The target is a bacterial phosphoglycerate mutase. Its site combines a largely helical surface, bearing aromatic, aliphatic and charged side chains, with neighbouring loops rich in polar residues.

Target sequence: MSLLLCARHAAVAVTNRCYGRLDLPPGEDPRASARRLSLALPSTTPLAVWTSPLRRCREVADELARLLKAVLRIDDRLAEIDFGEWEGRGWNEIERRDRVRYEAWLASWRDVGPPGGESLVAFEGRVRAWAGERGAHGDIETLALVGHAGVIRALRVLGAGATWDEALHQPIPHLEWLALPIARDSHR

The starting design was a 63-residue minibinder: SIFDNPENYSAEELQKLITFAELVLKYFNIFFDDDDDDNKKLKKKFRKLLRKFERELAEKFSN

Computed backbone of the complex, before any changes:
Amino acid sequence: MSLLLCARHAAVAVTNRCYGRLDLPPGEDPRASARRLSLALPSTTPLAVWTSPLRRCREVADELARLLKAVLRIDDRLAEIDFGEWEGRGWNEIERRDRVRYEAWLASWRDVGPPGGESLVAFEGRVRAWAGERGAHGDIETLALVGHAGVIRALRVLGAGATWDEALHQPIPHLEWLALPIARDSHR
Amino acid sequence: SIFDNPENYSAEELQKLITFAELVLKYFNIFFDDDDDDNKKLKKKFRKLLRKFERELAEKFSN
Repeated sequence: MSLLLCARHAAVAVTNRCYGRLDLPPGEDPRASARRLSLALPSTTPLAVWTSPLRRCREVADELARLLKAVLRIDDRLAEIDFGEWEGRGWNEIERRDRVRYEAWLASWRDVGPPGGESLVAFEGRVRAWAGERGAHGDIETLALVGHAGVIRALRVLGAGATWDEALHQPIPHLEWLALPIARDSHR
Repeated sequence: SIFDNPENYSAEELQKLITFAELVLKYFNIFFDDDDDDNKKLKKKFRKLLRKFERELAEKFSN
């Protein structure tokens, strides 16, 4: 089982809005964020930095890969959960103007997605596919991921025995490394 | 208390609290005299609690 080092992107400046796929810039200088992550790495330097195509992850990951002389790997399956028609809207607006679909989503949050967006089950499925491909390679290695909170939660569910209820409840601090197992044994 | 801090509830716990509040509101006049001023205030409190729990559940998916 290989070791995956996950870090959540830097905080964004926008608050009190629903976003997932909305391509917000990082709220901090990605060079400073990358330097912080580089200095906090455990003893093993990763050979690759995986990331989302979205700017708040990708810009930090790009700077980190440069500092580590690692290969940057961008994968669409690592994008945050898609909130569809709710992207960029405030929760108060969604509650007022789309109440029926909002309540349907809350009633079945595993299986029902936001309108035009992704269910949690569909989101988990694409993260599982990415993770499974990492475990198909023969080498024991350390991988880095600069990713979204939702992706890190999914990886805890897939590889570390969490339920979605537990994963959604646990906070994930920005710019802190979390070590998770993936499909291959690791003795590290 | 836990009831004063909805962020302390899990998504499954919030879902149960939402379902309970919705039931009380749907059948309010079976449980309480709707013409009583104290019961009108109680109904408003349940409505506010429902919205609070719904918001907290939705916010677990934020970021």

Both of its helices met the target, as did its C-terminal tail. Each variant made one replacement in the incumbent, the best design up to that point. All structures were predicted, and every verdict on binding was computed from them rather than measured.

## Variant 1: F61I

F61I scored far below the starting design. In the binder's second helix, F61 had rested against the target's W105, W109, L120 and L168. With isoleucine, the binder could not be placed reliably. Isoleucine is also hydrophobic, but its shorter, branched side chain probably could not span this patch as a flat ring did.

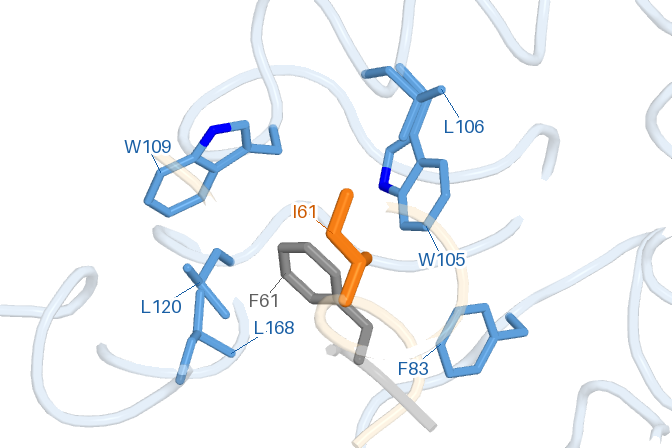
F61I superposed on the earlier pose near W105, W109, L120 and L168, with the old side chain gray, the new one orange and target residues blue. Dashes in these pictures mark polar contacts in a single prediction; only those that persist from model to model count as bonds in the text.

## Variant 2: N63L

N63L, at the binder's C-terminus, scored level with the starting design and was not kept. Asparagine and leucine both hydrogen-bonded to the target's R8 through the backbone, a contact that needs no particular side chain.

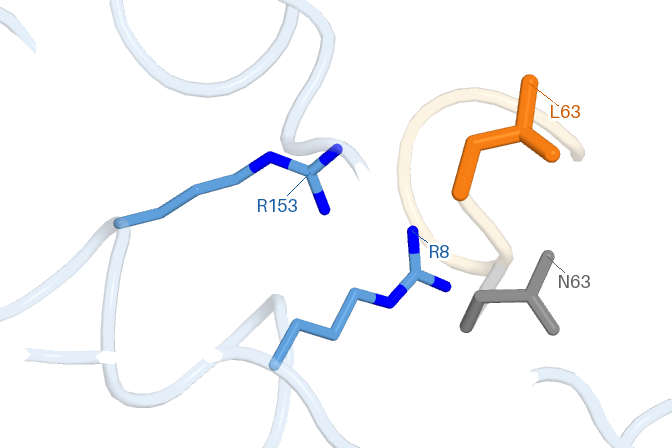
N63L near the target's R8 and R153, with the old binder superposed on the new pose.

## Variant 3: N63D

N63D was predicted to boost binding and became the incumbent. Aspartate kept the backbone bond to the target's R8 and added another to H9. It also formed a salt bridge with R56, hydrogen-bonded to H9, H148 and the backbone of A149, and lay against H9, E80 and H148. Elsewhere, the binder's K60 gained a backbone bond to the target's R153 and contact with L168.

Aspartate is about the size of asparagine, so its negative charge probably made the difference. The surrounding arginines and histidines apparently outweighed repulsion from E80.

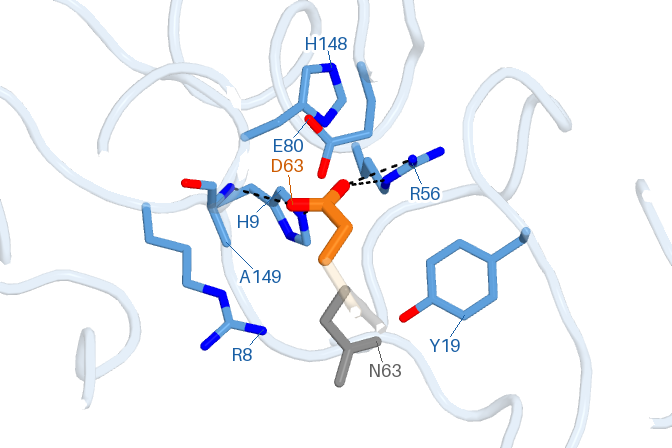
N63D among the target's R8, H9, R56, E80, H148 and A149.

## Variant 4: L49K

L49K scored far below the incumbent. Neither residue made lasting contact with the target from this position in the second helix. The binder's K60, S62 and D63 lost hydrogen bonds to the target's H169, R153 and R8, respectively, while new contacts appeared with H169, W91 and Y19. The effect was presumably indirect: leucine may have supported the binder's own fold in a way that charged lysine could not.

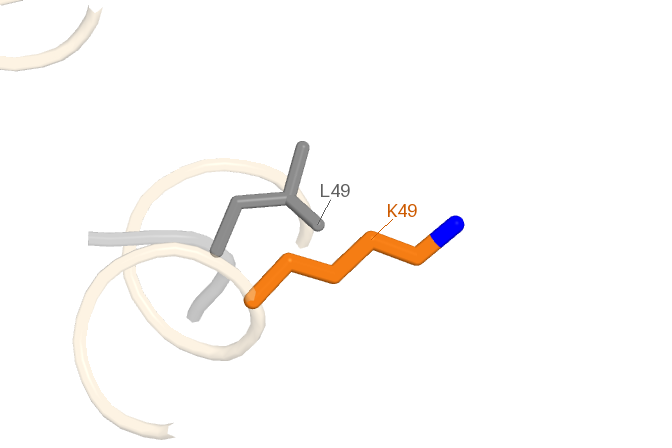
L49K, with no target residue near enough to be drawn.

## Variant 5: D63E

D63E was predicted to diminish binding sharply. Glutamate preserved the salt bridge with the target's R56 and the side-chain bonds to H9 and H148, but lost the backbone bond to H9 and the bond to A149. The charge was unchanged, so the extra methylene probably made the side chain too long for a snug fit.

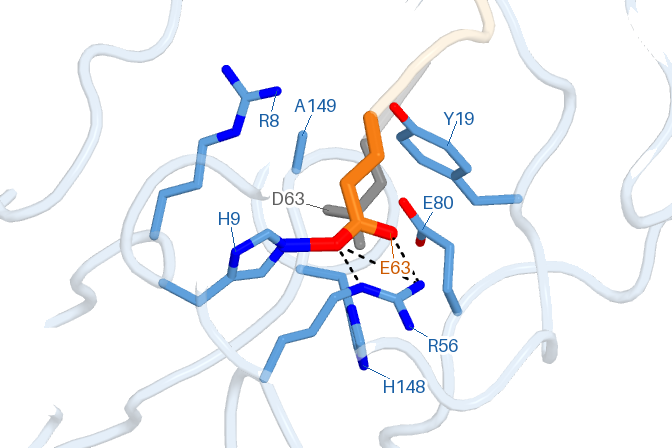
D63E beside the target's H9, R56, H148 and A149.

## Variant 6: E12D

E12D, in the binder's first helix, left predicted binding about the same and was set aside. Both acids formed a salt bridge with the target's R110 and a backbone bond to D165, despite lying against that residue's like charge. This position seemed to tolerate either length.

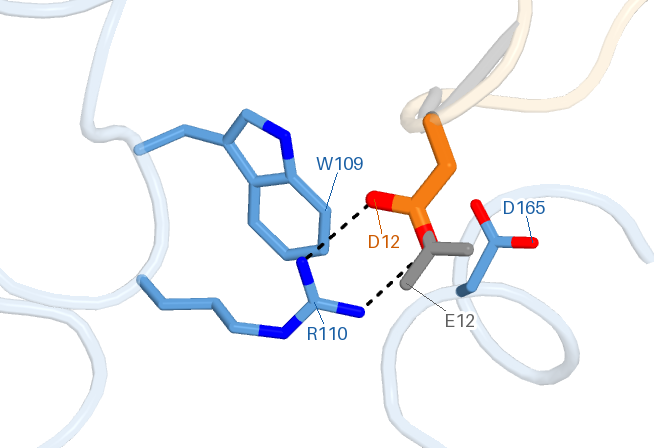
E12D with the target's W109, R110 and D165.

## Variant 7: S62A

With S62A, the design scored well below the incumbent. S62, in the binder's tail, had hydrogen-bonded to the target's R153 through its backbone, and the alanine variant had no dependable pose. Alanine can make the same backbone bond, so the contacts did not explain the loss. Serine's hydroxyl may have helped shape the tail.

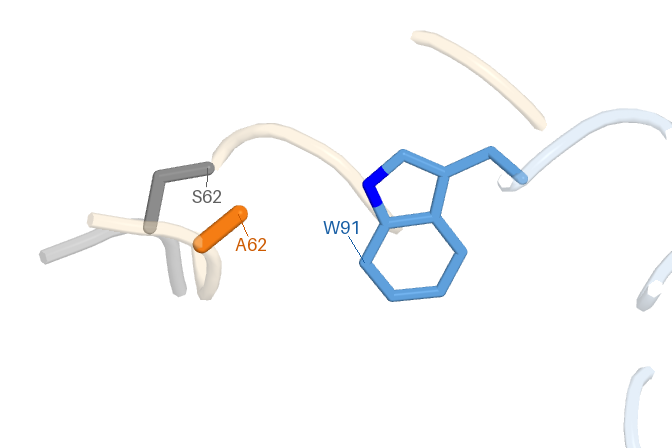
S62A near the target's W91.

## Variant 8: F61I

F61I, now tried alongside D63, was predicted to diminish binding greatly. Once again no trustworthy pose emerged without the ring that had contacted the target's W105, W109, L120 and L168. The added polar contacts at the C-terminus evidently could not compensate.

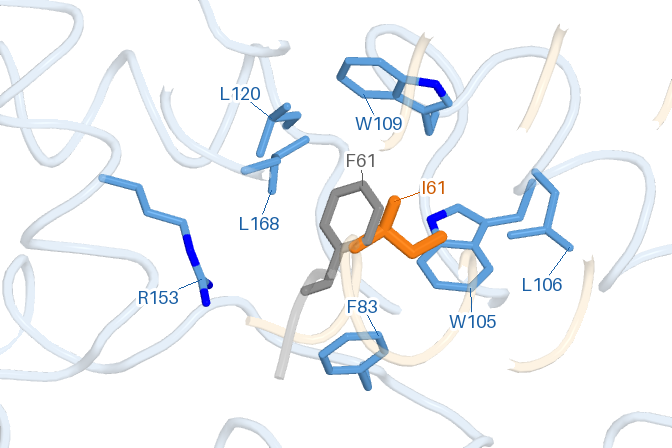
F61I superposed on the earlier pose among the target's F83, W105, W109, L120 and L168.

## Variant 9: E54K

E54K scored on a par with the incumbent and was not adopted. In the second helix, E54 had paired with the target's R99 while sitting near the like-charged E103. Lysine reversed this, pairing with E103 while sitting near R99. The backbone bond to Y102 and contact with L106 survived, though the binder's R55 lost its salt bridge to the target's E95. With both charges on offer, the gains and losses plausibly cancelled.

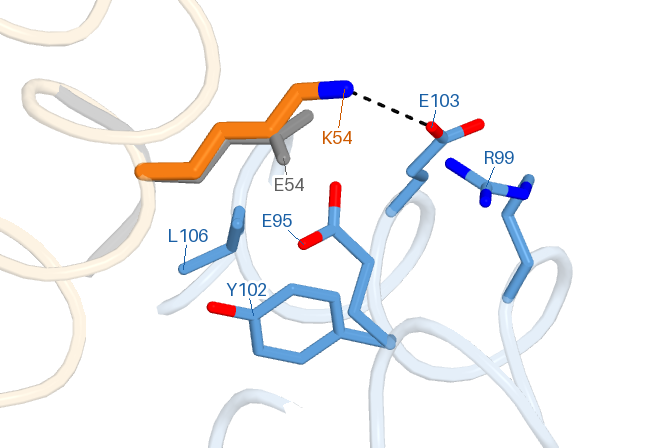
E54K with the target's R99, Y102, E103 and L106.

## Variant 10: F61V

F61V scored far below the incumbent. As with isoleucine, the binder's placement became uncertain. Valine is smaller still, which supported the inference that the target's patch of tryptophans and leucines needed a large, flat partner.

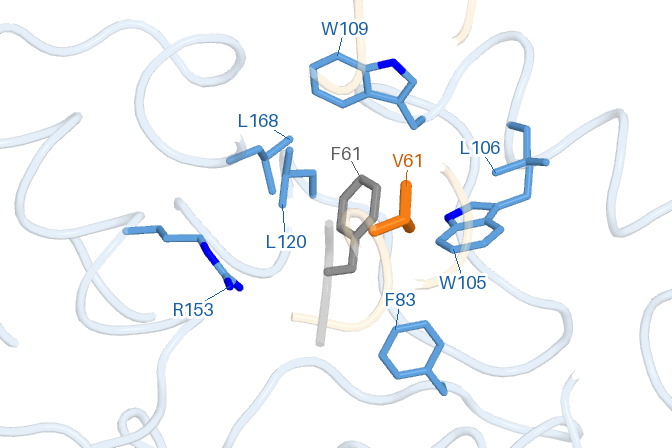
F61V superposed on the earlier pose near the target's W105, W109, L120 and L168.

## Variant 11: D63Q

For D63Q, the prediction was greatly diminished binding. No reliable pose replaced the network that aspartate had formed around the target's H9, R56, H148 and A149. Glutamine is both longer and uncharged. Together with the asparagine, leucine and glutamate results, this suggested that the pocket favored a side chain both short and acidic.

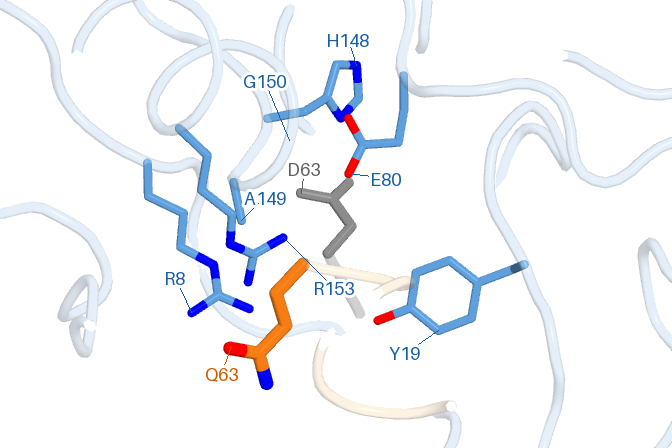
D63Q superposed on the earlier pose near the target's R8, E80, H148 and A149.

## Variant 12: Y9F

Y9F made no appreciable difference to predicted binding and was dropped. Either ring, in the loop before the binder's first helix, only grazed the target's H169, so the hydroxyl seemed dispensable. A new hydrogen bond from the binder's R55 to the target's N16 brought no evident benefit.

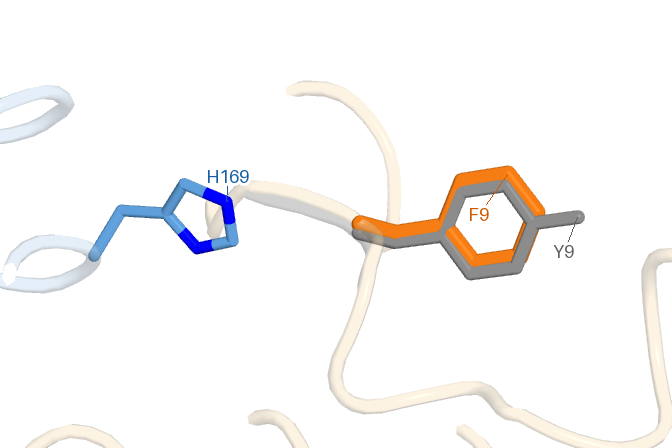
Y9F beside the target's H169.

## Variant 13: A58I

A58I was predicted to diminish binding severely. A58, in the second helix, had nestled against the target's W91, Y102 and W105, whereas the isoleucine variant found no convincing pose. These rings probably left room for a methyl group but not for a bulky branch.

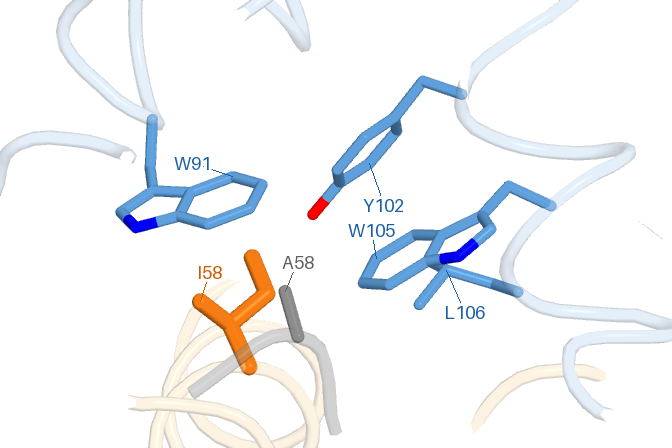
A58I among the target's W91, Y102, W105 and L106.

## Variant 14: E22Q

E22Q scored above the incumbent and took its place. In the binder's first helix, E22 had sat close to the target's E103, acid facing acid. Glutamine hydrogen-bonded to E103 instead. An amide has similar reach, carries no charge and can donate a hydrogen bond, so it likely turned repulsion into attraction.

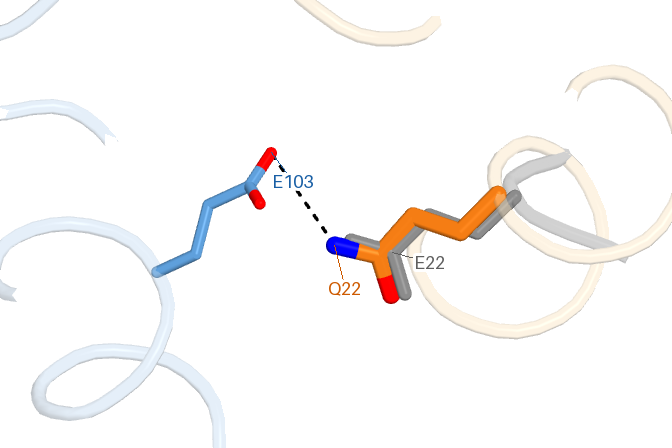
E22Q next to the target's E103.

## Variant 15: S10T

S10T scored about even with the incumbent, now carrying Q22 and D63, and was not retained. Just before the first helix, threonine preserved serine's hydrogen bond to the target's D165 and added packing against D165 and H169. The extra methyl group fitted but apparently contributed little.

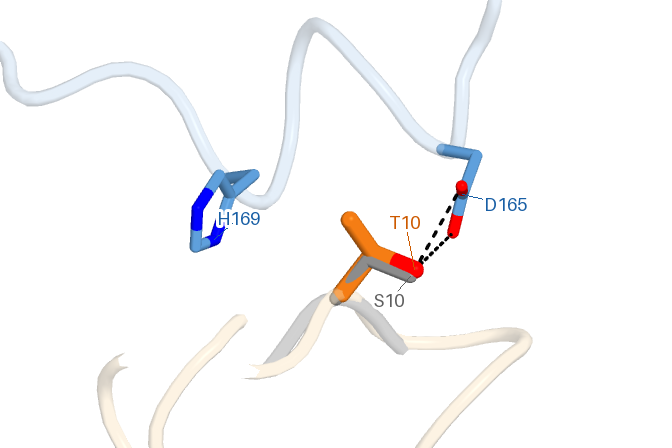
S10T with the target's D165 and H169.

## Variant 16: E12D

E12D, retried with Q22 present, again left predicted binding essentially unchanged and was not kept. Aspartate reproduced glutamate's contacts with the target's R110 and D165. The binder's Q15 lost its contacts with the target's W109, while R55 gained a hydrogen bond to the target's N16, with no clear net effect.

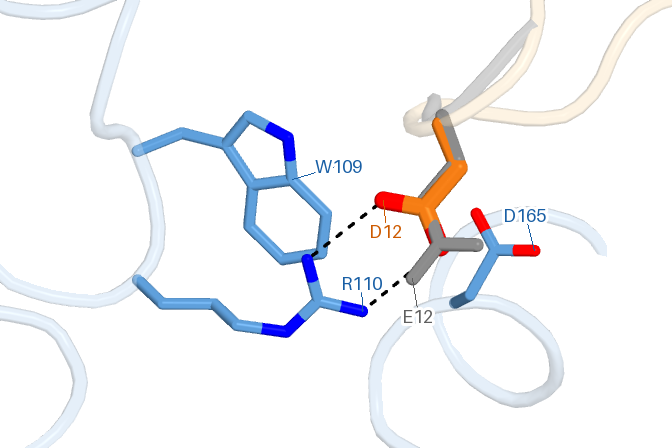
E12D near the target's W109, R110 and D165.

## The final design

The best design was variant 14, carrying E22Q+N63D. It scored far above the starting design, and its interface was predicted with confidence.

Final sequence: SIFDNPENYSAEELQKLITFAQLVLKYFNIFFDDDDDDNKKLKKKFRKLLRKFERELAEKFSD

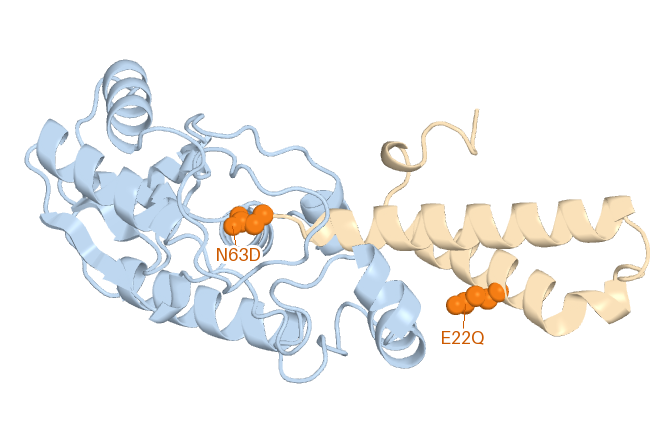
The final complex, with the target pale blue, the binder pale orange and the side chains that differ from the start as orange spheres.

## What the target wants

The predictions favored an interface carried by the end of the binder's second helix and its tail. Position 61 needed phenylalanine's large ring against the target's W105, W109, L120 and L168, while position 58 did best with a small alanine against W91 and W105. Position 63 favored a short acid, aspartate, among the target's H9, R56, H148 and A149. In the first helix, position 22 favored a neutral hydrogen-bond donor facing the target's E103.

The binder tolerated either aromatic tried at 9, either small hydroxyl residue at 10, either acid at 12 and either charge at 54. The predictions argued against smaller branched residues at 61, bulk at 58, a longer or uncharged residue at 63 and an acid at 22. They also favored keeping the binder's L49 and S62, although neither side chain had an evident target partner.